The target is an HD domain-containing protein from Rachicladosporium.

Target sequence: MAAHTSLQSLAGIEIPFSPLITAALTLAKDRLESWGYNHICRSLYFGFAIADRMPDLQSRDKELHAIAVILHDLGWDHTGEFVSPDKRFEVDGAEAARTWVREQIKLQPELAADWDEHRLQRLWDAIALHTTPSIAWYKEEEVKATQLGIFADFAGPEGMAMFGFELKAGEWASVCAEYPRSGFKDGVVGMMCGFCRSKPHTTWDTFMGDFGDEMKVEGYERKGKRFADLVLHMAA

Starting minibinder sequence: SRKEEILDFLRSLPGPAQYEFLYDLTMYNFATGDDDTFTAQKFVELLARMSGMSEEEVKAFIRSNPQFRLIAELLDQ

The two are predicted to dock like this:
């Protein structure tokens, strides 16, 4: 079975195999642009490289960790099916992933023994919180672990070292050679600016707002939109 | 002053808040800079722009503050 997986060992980084992981990769490939698919694949390898070295993460549910990383950007779905008009993309991704696992259980009822409500909730949390380290870091091992590989794709090996996490330069190089970063920055910028246009209120208090501001998205304005700003203005 | 406000903020960050601050700077660098990853030198450059300090002043501040020990070590490589 492992000999037929598309996720082979890279630089000694081992990803667990399961039919559900393979199905998750298929879904991600169908719904994400190529730069987005490459991003979730790099994030998966980086996440395992980092988390497998951390004693505090050794008991984590590795299948759950893998699926959470693979599905974490379903809120970027190019077909629009998983993209809501009013939720943060992280929440859209979490909703889509949880719904998808429930549908897999309907298709293969034997999966129900593996997927109690707590496991489903950890999946949802890992995805919804992957851009909110101030909360994710205090959650279950899988929630902590999911964010690390994803963030590593933005920070790189030196950036991760600044946070006290180990990702080797050789691992970075091997993973990026297999899943190139071409188109990644332009893709992320386009996606975040897109959310600043289509559902701006989901961006005001998050890193996405920096994209709206710095890329000068037409009509985008978050200054004065926060509750405290509105209250202080009315009290004047 | 802006410089003093920034330095007071940075001195007051507990370890976990320092992590969140660096996270935000990393994403800001990604949004506004090259498709490069984040480095200790880019941290220095961003801090210099924020504070109006020279890069040498920023490096001195980093090296004098135990909460930035990992960053100081990376700068010395």
């Amino acid at each position: 079975m492992a000999a037929h997986t598309s996720l082979q060992s890279l630089a000694g980084i081992e990803i667990p195999f399961s039919p559900l992981i393979t199905a998750a990769l298929t879904l991600a490939k169908d719904r994400l642009e190529s730069w987005g698919y490459n991003h979730i694949c790099r994030s998966l390898y980086f996440g395992f490289a980092i988390a497998d070295r951390m004693p505090d993460l050794q008991s984590r549910d590795k299948e759950l960790h893998a699926i959470a990383v693979i599905l974490h950007d379903l809120g970027w779905d190019h077909t629009g099916e998983f993209v809501s008009p009013d939720k943060r993309f992280e929440v859209d991704g979490a909703e889509a992933a949880r719904t998808w696992v429930r549908e897999q259980i309907k298709l293969q009822p034997e999966l129900a023994a593996d997927w109690d409500e707590h496991r489903l909730q950890r999946l949802w949390d890992a995805i919804a919180l992957h851009t909110t380290p101030s909360i994710a870091w205090y959650k279950e091992e899988e929630v902590k672990a999911t964010q690390l590989g994803i963030f590593a794709d933005f920070a790189g090996p030196e950036g991760m070292a600044m946070f006290g996490f180990e990702l080797k330069a050789g691992e970075w190089a091997s993973v990026c050679a297999e899943y190139p970063r071409s188109g990644f920055k332009d893709g992320v910028v386009g996606m975040m600016c897109g959310f600043c246009r289509s559902k701006p209120h989901t961006t005001w208090d998050t890193f996405m707002g920096d994209f709206g501001d710095e890329m000068k998205v037409e009509g985008y304005e978050r200054k004065g939109k926060r509750f405290a700003d509105l209250v202080l203005h009315m009290a004047a | 002053s802006r410089k003093e406000e920034i330095l007071d903020f940075l001195r007051s960050l507990p370890g976990p808040a320092q992590y969140e601050f660096l996270y935000d700077l990393t994403m800001y660098n990604f949004a506004t800079g090259d498709d490069d990853t984040f480095t200790a030198q880019k941290f220095v450059e961003l801090l210099a722009r924020m504070s109006g300090m020279s890069e040498e002043e920023v490096k001195a501040f980093i090296r004098s503050n135990p909460q930035f020990r990992l960053i100081a070590e990376l700068l010395d490589q």

All structures and binding changes described here come from a structure prediction model's assessment of each variant's interface, and none has been measured.

The first design changes the binder's Phe9 to Tyr, Leu22 to Phe and Phe38 to Leu, and is predicted to boost binding. Position 9, in helix 1, stays clear of the target. In helix 2, Phe22 meets the target's Phe163 as leucine did, but now offers it an aromatic partner. Loop residue Leu38 keeps the backbone hydrogen bonds to the target's Ala155 and Gly159 and the contact with Met162, while also reaching Phe163. Elsewhere, the binder's Pro16 meets target Tyr138, and its Glu20 touches Pro133 and hydrogen-bonds to the Ser134 backbone. A closer fit around Phe163 may explain the gain, though no single edit can be credited. All three carry forward, making this design the current lead.

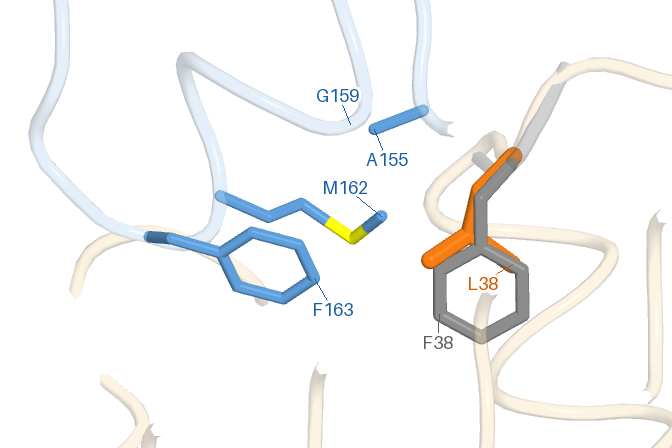
Phe38 to Leu beside target Ala155, Gly159, Met162 and Phe163, with the old side chain in gray, the new one in orange and the target's residues in blue. Each close-up shows one of several predicted models, with close polar atoms joined by dashes; the text counts only contacts that most of the models share.

Changing Phe30 to Asp, Thr39 to Glu and Ala40 to Glu is predicted to diminish binding sharply, and the model cannot place the binder reliably. In the current lead, Phe30 of helix 2 rests against the target's Phe154, Phe184, Lys185 and Val188, a largely nonpolar site where a carboxylate would be costly to bury. Thr39 and Ala40, at the entry to helix 3, both contact target Glu158, which could repel the new glutamates. The edits are dropped.

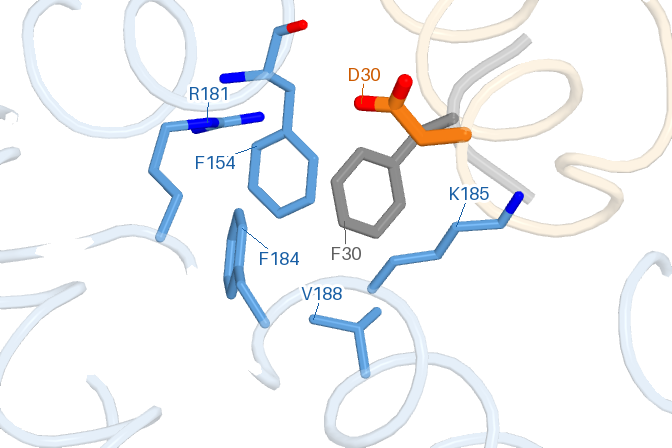
Phe30 to Asp among target Phe154, Arg181, Phe184, Lys185 and Val188.

With Ala31 to Arg and Gly33 to Ser, the next design is more likely to bind, by the model. Ala31, near the end of helix 2, touched only the target's Phe211. Arginine keeps that contact and forms a salt bridge with target Asp210, a site suited to its long hydrocarbon stem and charged tip. Ser33, in the following loop, preserves glycine's backbone hydrogen bond to target Lys185. The binder's Leu38 and Phe43 gain contact with Gly159 and Met162, respectively, while its Thr32 leaves Glu214. The salt bridge is the likeliest source of the gain, although the edits are not separated. Both are kept in the new lead.

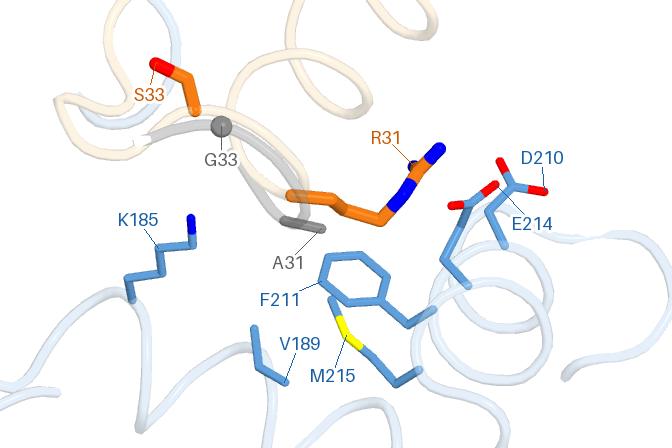
Ala31 to Arg and Gly33 to Ser near target Lys185, Asp210, Phe211 and Glu214.

The combination of Tyr23 to Phe, Asp35 to Leu and Leu70 to Asn is predicted to be neutral. Phe23, in helix 2, retains tyrosine's contacts with target Thr131, Pro133, Phe151 and Phe207. Loop residue 35, previously without a steady partner, now lies against the target's Arg181, Phe184 and Lys185 and makes a backbone hydrogen bond to Arg181. Asn70 in helix 5 meets target Met162, which leucine only grazed, and the binder's Leu38 adds contact with Ala155. However, the salt bridge from binder Asp36 to Arg181 disappears, perhaps cancelling these gains. The current lead stands.

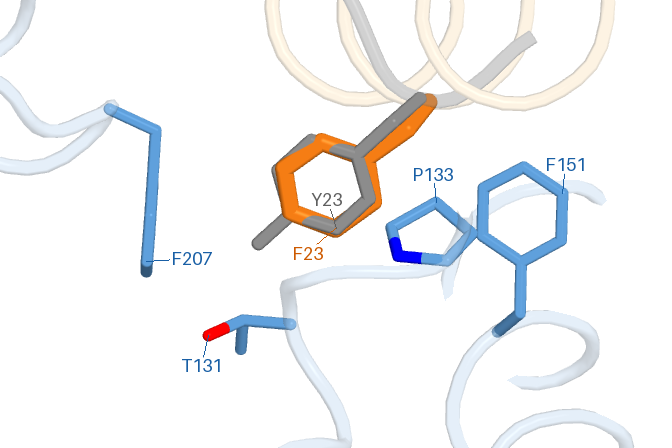
Tyr23 to Phe beside target Thr131, Pro133, Phe151 and Phe207.

Phe21 to Gln together with Thr26 to Ser is predicted to be strongly deleterious. Both sit in helix 2, where position 21 has no steady target contact before or after. Thr26 fits against the target's Phe151, Phe154 and Ala155, and serine, lacking its methyl group, loses Phe154. The binder's Tyr23 also parts from Phe207, and its Leu38 from Gly159. The missing methyl may leave a gap, or Phe21 may be needed to support the binder's own fold. Neither edit is kept.

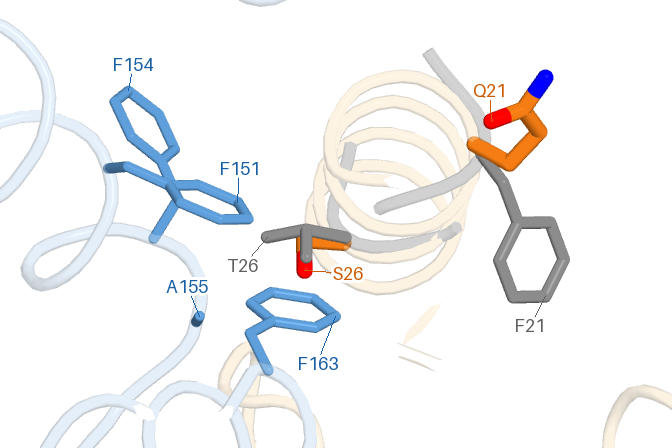
Thr26 to Ser and Phe21 to Gln, with target Phe151, Phe154, Ala155 and Phe163.

A design carrying Pro16 to Val and Tyr23 to Phe is about as likely to bind as the current lead, by the model. Neither proline nor valine at loop position 16 holds a steady target contact. Phe23 again keeps all of tyrosine's partners, suggesting that the ring matters more than the hydroxyl. A new contact between binder Phe22 and target Ala155 brings no evident benefit, and the lead is unchanged.

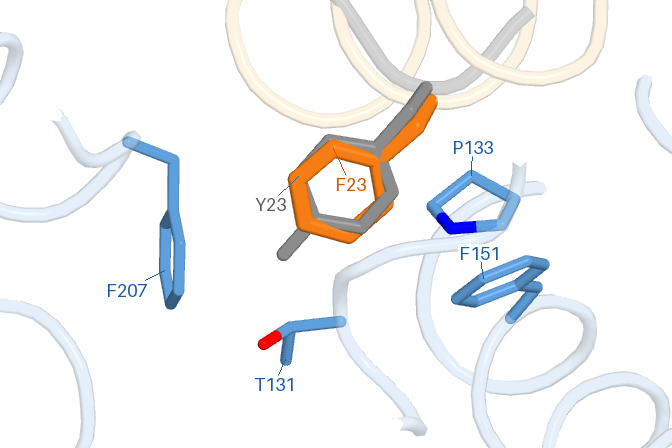
Tyr23 to Phe, with target Thr131, Pro133, Phe151 and Phe207 around the ring.

Editing Phe22 to Met, Thr39 to Val and Ile71 to Ser leaves the binder far less likely to bind, by the model, with no dependable bound structure. In the current lead, Phe22 lies against the target's Phe151 and Phe163, Thr39 against Glu158, and Ile71 of helix 5 against Met162. The edits remove a ring, a hydroxyl beside an acidic residue, and a branched hydrophobic side chain. Any of these could matter, and all are discarded.

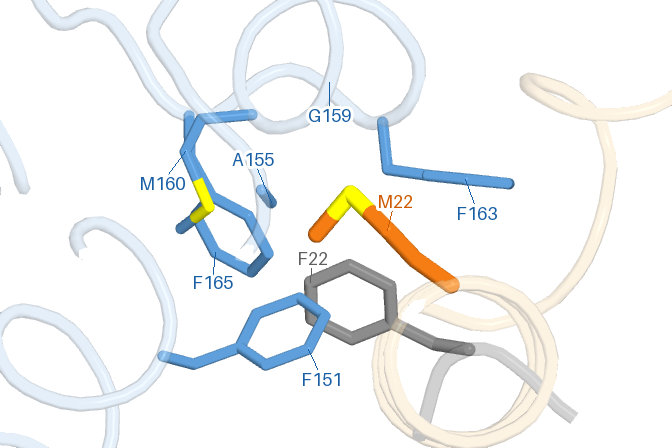
Phe22 to Met near target Phe151, Ala155, Met160, Phe163 and Phe165.

Tyr23 to His, Phe30 to Ile and Leu74 to Phe are together predicted to diminish binding greatly. The smaller, more polar His23 loses target Thr131. Ile30 keeps the target's Phe154 and Lys185 and picks up Phe211, but gives up Phe184, Val188 and the backbone hydrogen bond to Lys185, as though too short to span the site. In helix 5, Phe74 loses target Met162. The binder's Thr26 and Thr39 also separate from Phe154 and Glu158, respectively, although its Leu70 gains Ala161. The current lead is retained.

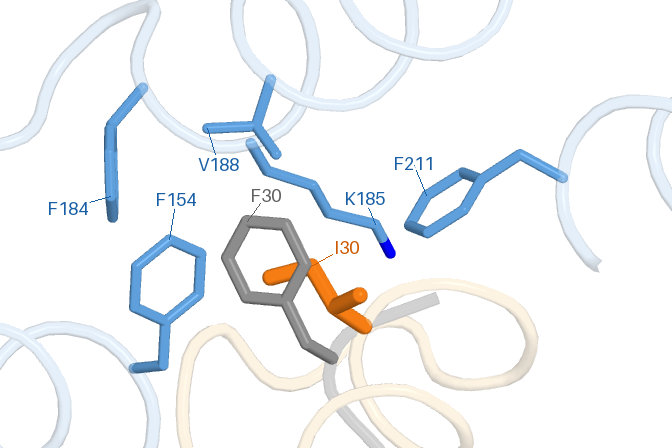
Phe30 to Ile among target Phe154, Phe184, Lys185, Val188 and Phe211.

For Phe22 to Trp, Tyr23 to Asn and Leu38 to Tyr, the predicted effect is severely deleterious, and the binder's position becomes uncertain. Asparagine removes the ring that covered target Pro133, Phe151 and Phe207. Tryptophan and tyrosine may meanwhile crowd the area around target Met162 and Phe163, although the starting design did accommodate a ring at position 38. None of the edits carries forward.

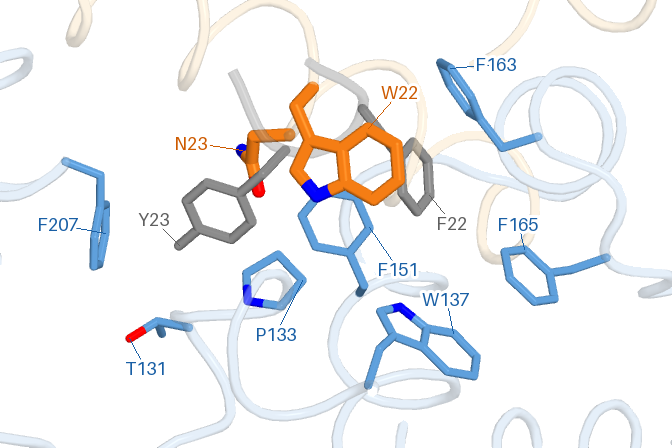
Phe22 to Trp and Tyr23 to Asn, overlaid on the lead's pose near target Pro133, Phe151, Phe163 and Phe207.

The design with Pro16 to Trp, Glu20 to Tyr and Leu38 to Ser is also much less likely to bind, by the model, which finds no convincing placement. Tyrosine replaces the glutamate that hydrogen-bonds to target Ser134, and tryptophan adds bulk to the loop just before it. Serine could in principle keep the backbone bonds of position 38, but cannot cover target Gly159 and Met162 as leucine does. The design is set aside.

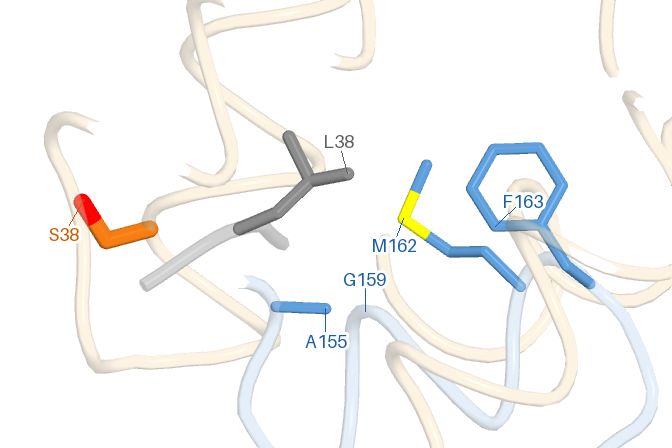
Leu38 to Ser, overlaid on the lead's pose beside target Ala155, Gly159, Met162 and Phe163.

Three edits in helix 2, Thr26 to Tyr, Arg31 to Asn and Thr32 to Trp, are predicted to diminish binding drastically, leaving no trustworthy model of the complex. Tyrosine is probably too large for threonine's niche against target Phe151, Phe154 and Ala155. Asparagine lacks the charge and reach for the salt bridge to target Asp210, and tryptophan puts a large ring where threonine only brushed Lys185. The current lead stays.

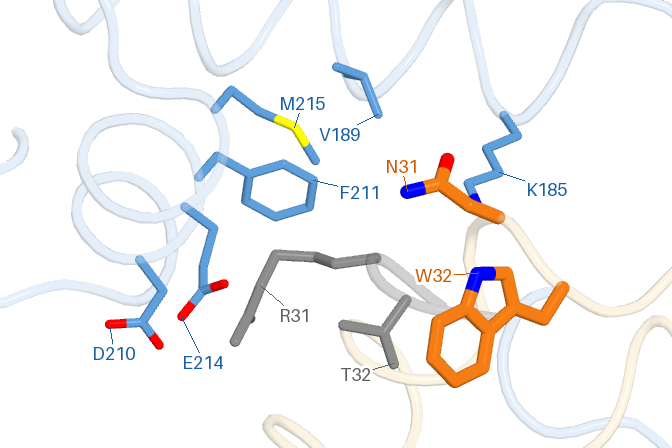
Arg31 to Asn and Thr32 to Trp, overlaid on the lead's pose near target Lys185, Asp210, Phe211 and Glu214.

Pro16 to Tyr, Glu20 to Gln and Leu25 to Ala make a design that is less likely to bind, by the model. Tyr16 gains contact with target Tyr138, but Gln20 shifts to Pro133 and loses the hydrogen bond to Ser134, which a charged acceptor may make better. Ala25, in helix 2, no longer even skims target Met162. The binder's Tyr23 and Leu38 lose Phe207 and Gly159, respectively. The new peripheral contact apparently cannot repay these losses, and the edits are dropped.

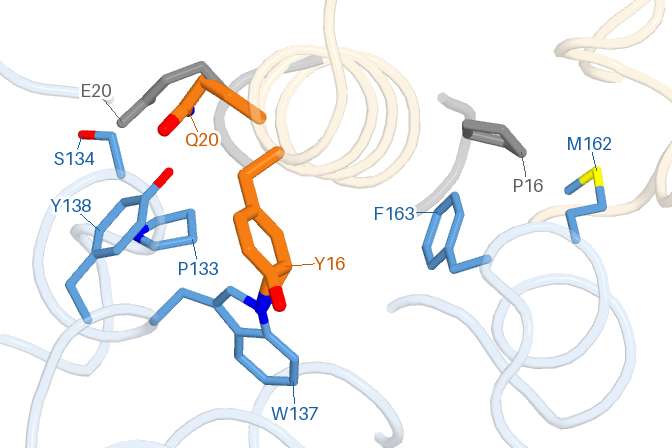
Glu20 to Gln and Pro16 to Tyr, with target Pro133, Ser134, Trp137 and Tyr138.

Pairing Pro16 to Val with Asp35 to Leu is predicted to be highly deleterious, and the model cannot settle on a binding arrangement. Neither loop residue steadily touches the target in the current lead, and each edit has appeared in a neutral design, both times alongside Tyr23 to Phe. The contacts do not explain this result. The lead remains as it is.

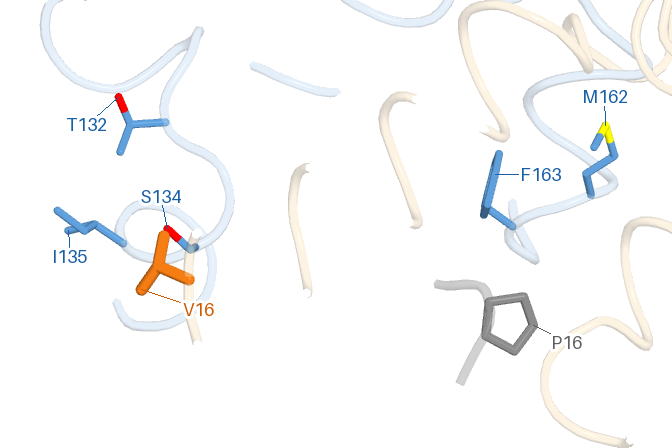
Pro16 to Val, overlaid on the lead's pose near target Thr132, Ser134 and Ile135.

A large fall in binding is predicted for Leu25 to Tyr, Phe30 to Ser and Asp34 to Lys, again without a reliable structure. Serine would leave the hydrophobic site at target Phe154, Phe184 and Val188 mostly empty. Lys34 brings a positive charge to a loop position near target Lys185, while position 25 had only a glancing contact with Met162. Loss of the Phe30 ring is a plausible main cause, and the edits are not kept.

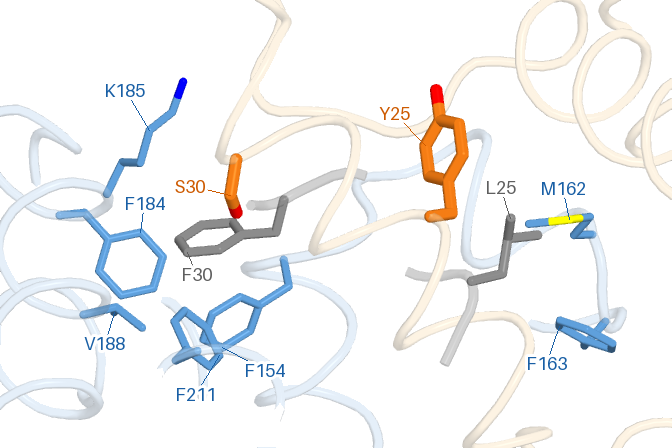
Phe30 to Ser and Leu25 to Tyr, with target Phe154, Met162, Phe184, Lys185 and Val188.

Changing Glu20 to Leu, Leu25 to Tyr and Arg31 to Gln is predicted to diminish binding substantially. Leu20 touches target Pro133, Ser134 and Tyr138 but has no side-chain group for hydrogen bonding, and Tyr25 finds no steady partner. Gln31 keeps target Phe211 and meets Glu214, but forfeits the Asp210 salt bridge. The binder's Tyr19 swings from Trp137 toward Phe151 and hydrogen-bonds to Gln147, while its Tyr23 loses Phe207. The new contacts seem a poor exchange for those lost, so the current lead holds.

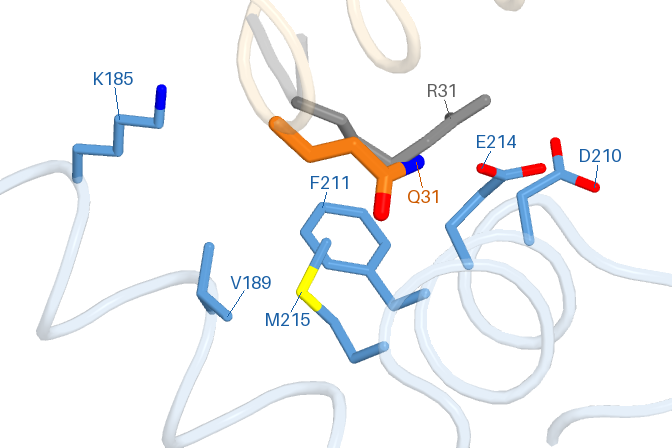
Arg31 to Gln near target Asp210, Phe211, Glu214 and Met215.

With Tyr19 to Arg, Phe21 to Tyr and Thr39 to Tyr, the design is far less likely to bind, by the model, and cannot be positioned with confidence. Tyr19 in helix 2 lies against target Pro133 and Trp137, whose rings may favor an aromatic partner over a flexible, charged one. Tyr39 may be too bulky beside target Glu158, and position 21 had no steady contact to lose. These edits are abandoned.

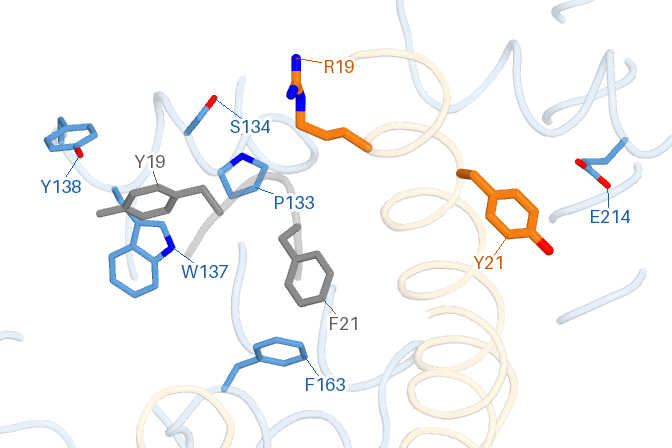
Tyr19 to Arg and Phe21 to Tyr, overlaid on the lead's pose near target Pro133, Ser134, Trp137 and Tyr138.

Pro16 to Val, Tyr23 to Phe and Gln41 to Glu are predicted to leave binding essentially unchanged. Val16 now touches target Ser134 and Tyr138, and Phe23 once more preserves tyrosine's contacts. Glu41 in helix 3 loses only a marginal contact with target Glu158. These differences at the rim appear to matter little, and the current lead is kept.

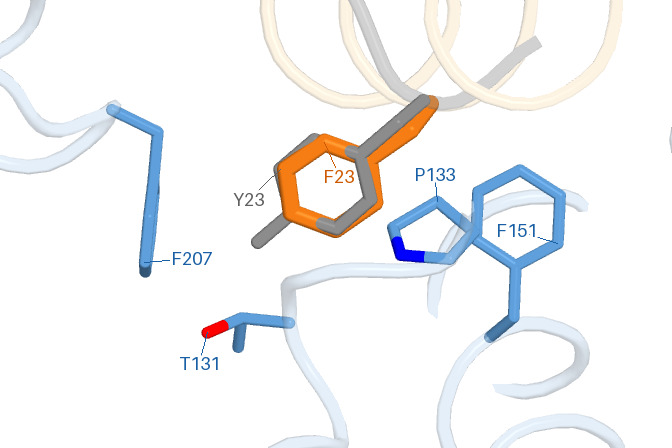
Tyr23 to Phe against target Thr131, Pro133, Phe151 and Phe207.

The edits Glu20 to Pro, Met27 to Phe and Phe30 to Tyr are predicted to be markedly deleterious. Pro20 loses target Ser134 and may distort helix 2. Met27 reached the target's Phe154, Phe207 and Phe211, whereas the stiffer phenylalanine meets only Phe151 and Phe154. Tyr30 keeps most of its site but loses target Phe184, perhaps because of the added hydroxyl. The binder's Tyr23, Leu38 and Phe43 also lose contacts, suggesting a wider disturbance. The edits are not adopted.

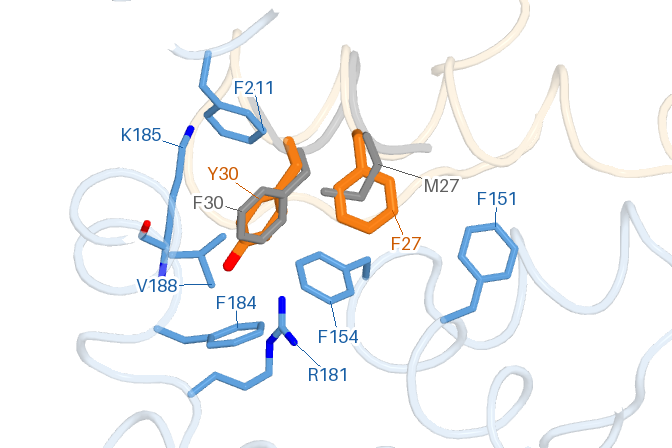
Phe30 to Tyr and Met27 to Phe among target Phe151, Phe154, Phe184, Val188 and Phe211.

The best design overall is therefore the third, which carries Phe9 to Tyr, Leu22 to Phe, Ala31 to Arg, Gly33 to Ser and Phe38 to Leu. By the model, it is far more likely to bind than the starting design, and its interface is predicted with confidence.

Final sequence: SRKEEILDYLRSLPGPAQYEFFYDLTMYNFRTSDDDTLTAQKFVELLARMSGMSEEEVKAFIRSNPQFRLIAELLDQ

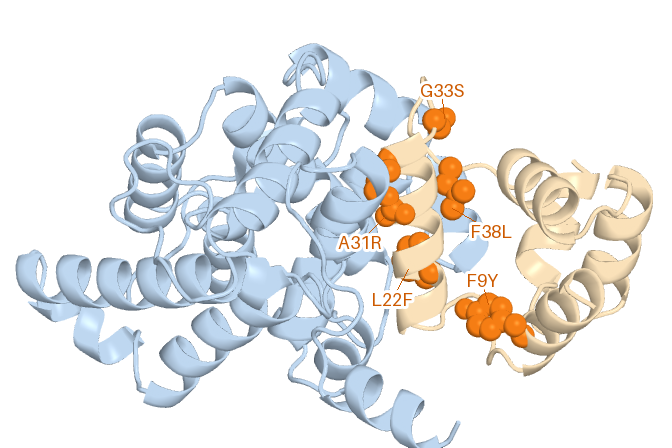
The whole final complex, with the target in pale blue, the binder in pale orange and the side chains that differ from the start as orange spheres.

The predictions favor a binder that lays a mostly hydrophobic face of helix 2 across this target's phenylalanine-rich surface, though each preference is inferred from grouped edits. That face has Tyr19 against target Pro133 and Trp137, Phe22 against Phe151 and Phe163, and tyrosine or phenylalanine at 23 reaching Phe207. It continues with a compact threonine at 26, a flexible methionine at 27, and Phe30 against target Phe154, Phe184 and Val188. Beyond the helix, binder Thr37 meets target Trp172, and Leu38, Phe43, Ile71 and Leu74 gather around target Met162.

Around this core, the model favors polar anchors: binder Glu20 to target Ser134, Arg31 to Asp210 and Asp36 to Arg181, with backbone hydrogen bonds from binder residues 30 and 33 to Lys185, 38 to Ala155 and Gly159, and 40 to Glu158. It disfavors designs that replace Phe30, shrink the ring at 23, resize Thr26, give up the Glu20 or Arg31 interactions, or put acidic or bulky side chains at 39 beside target Glu158. Extra contacts at the rim bring no predicted gain when they come at the expense of this core and its anchors.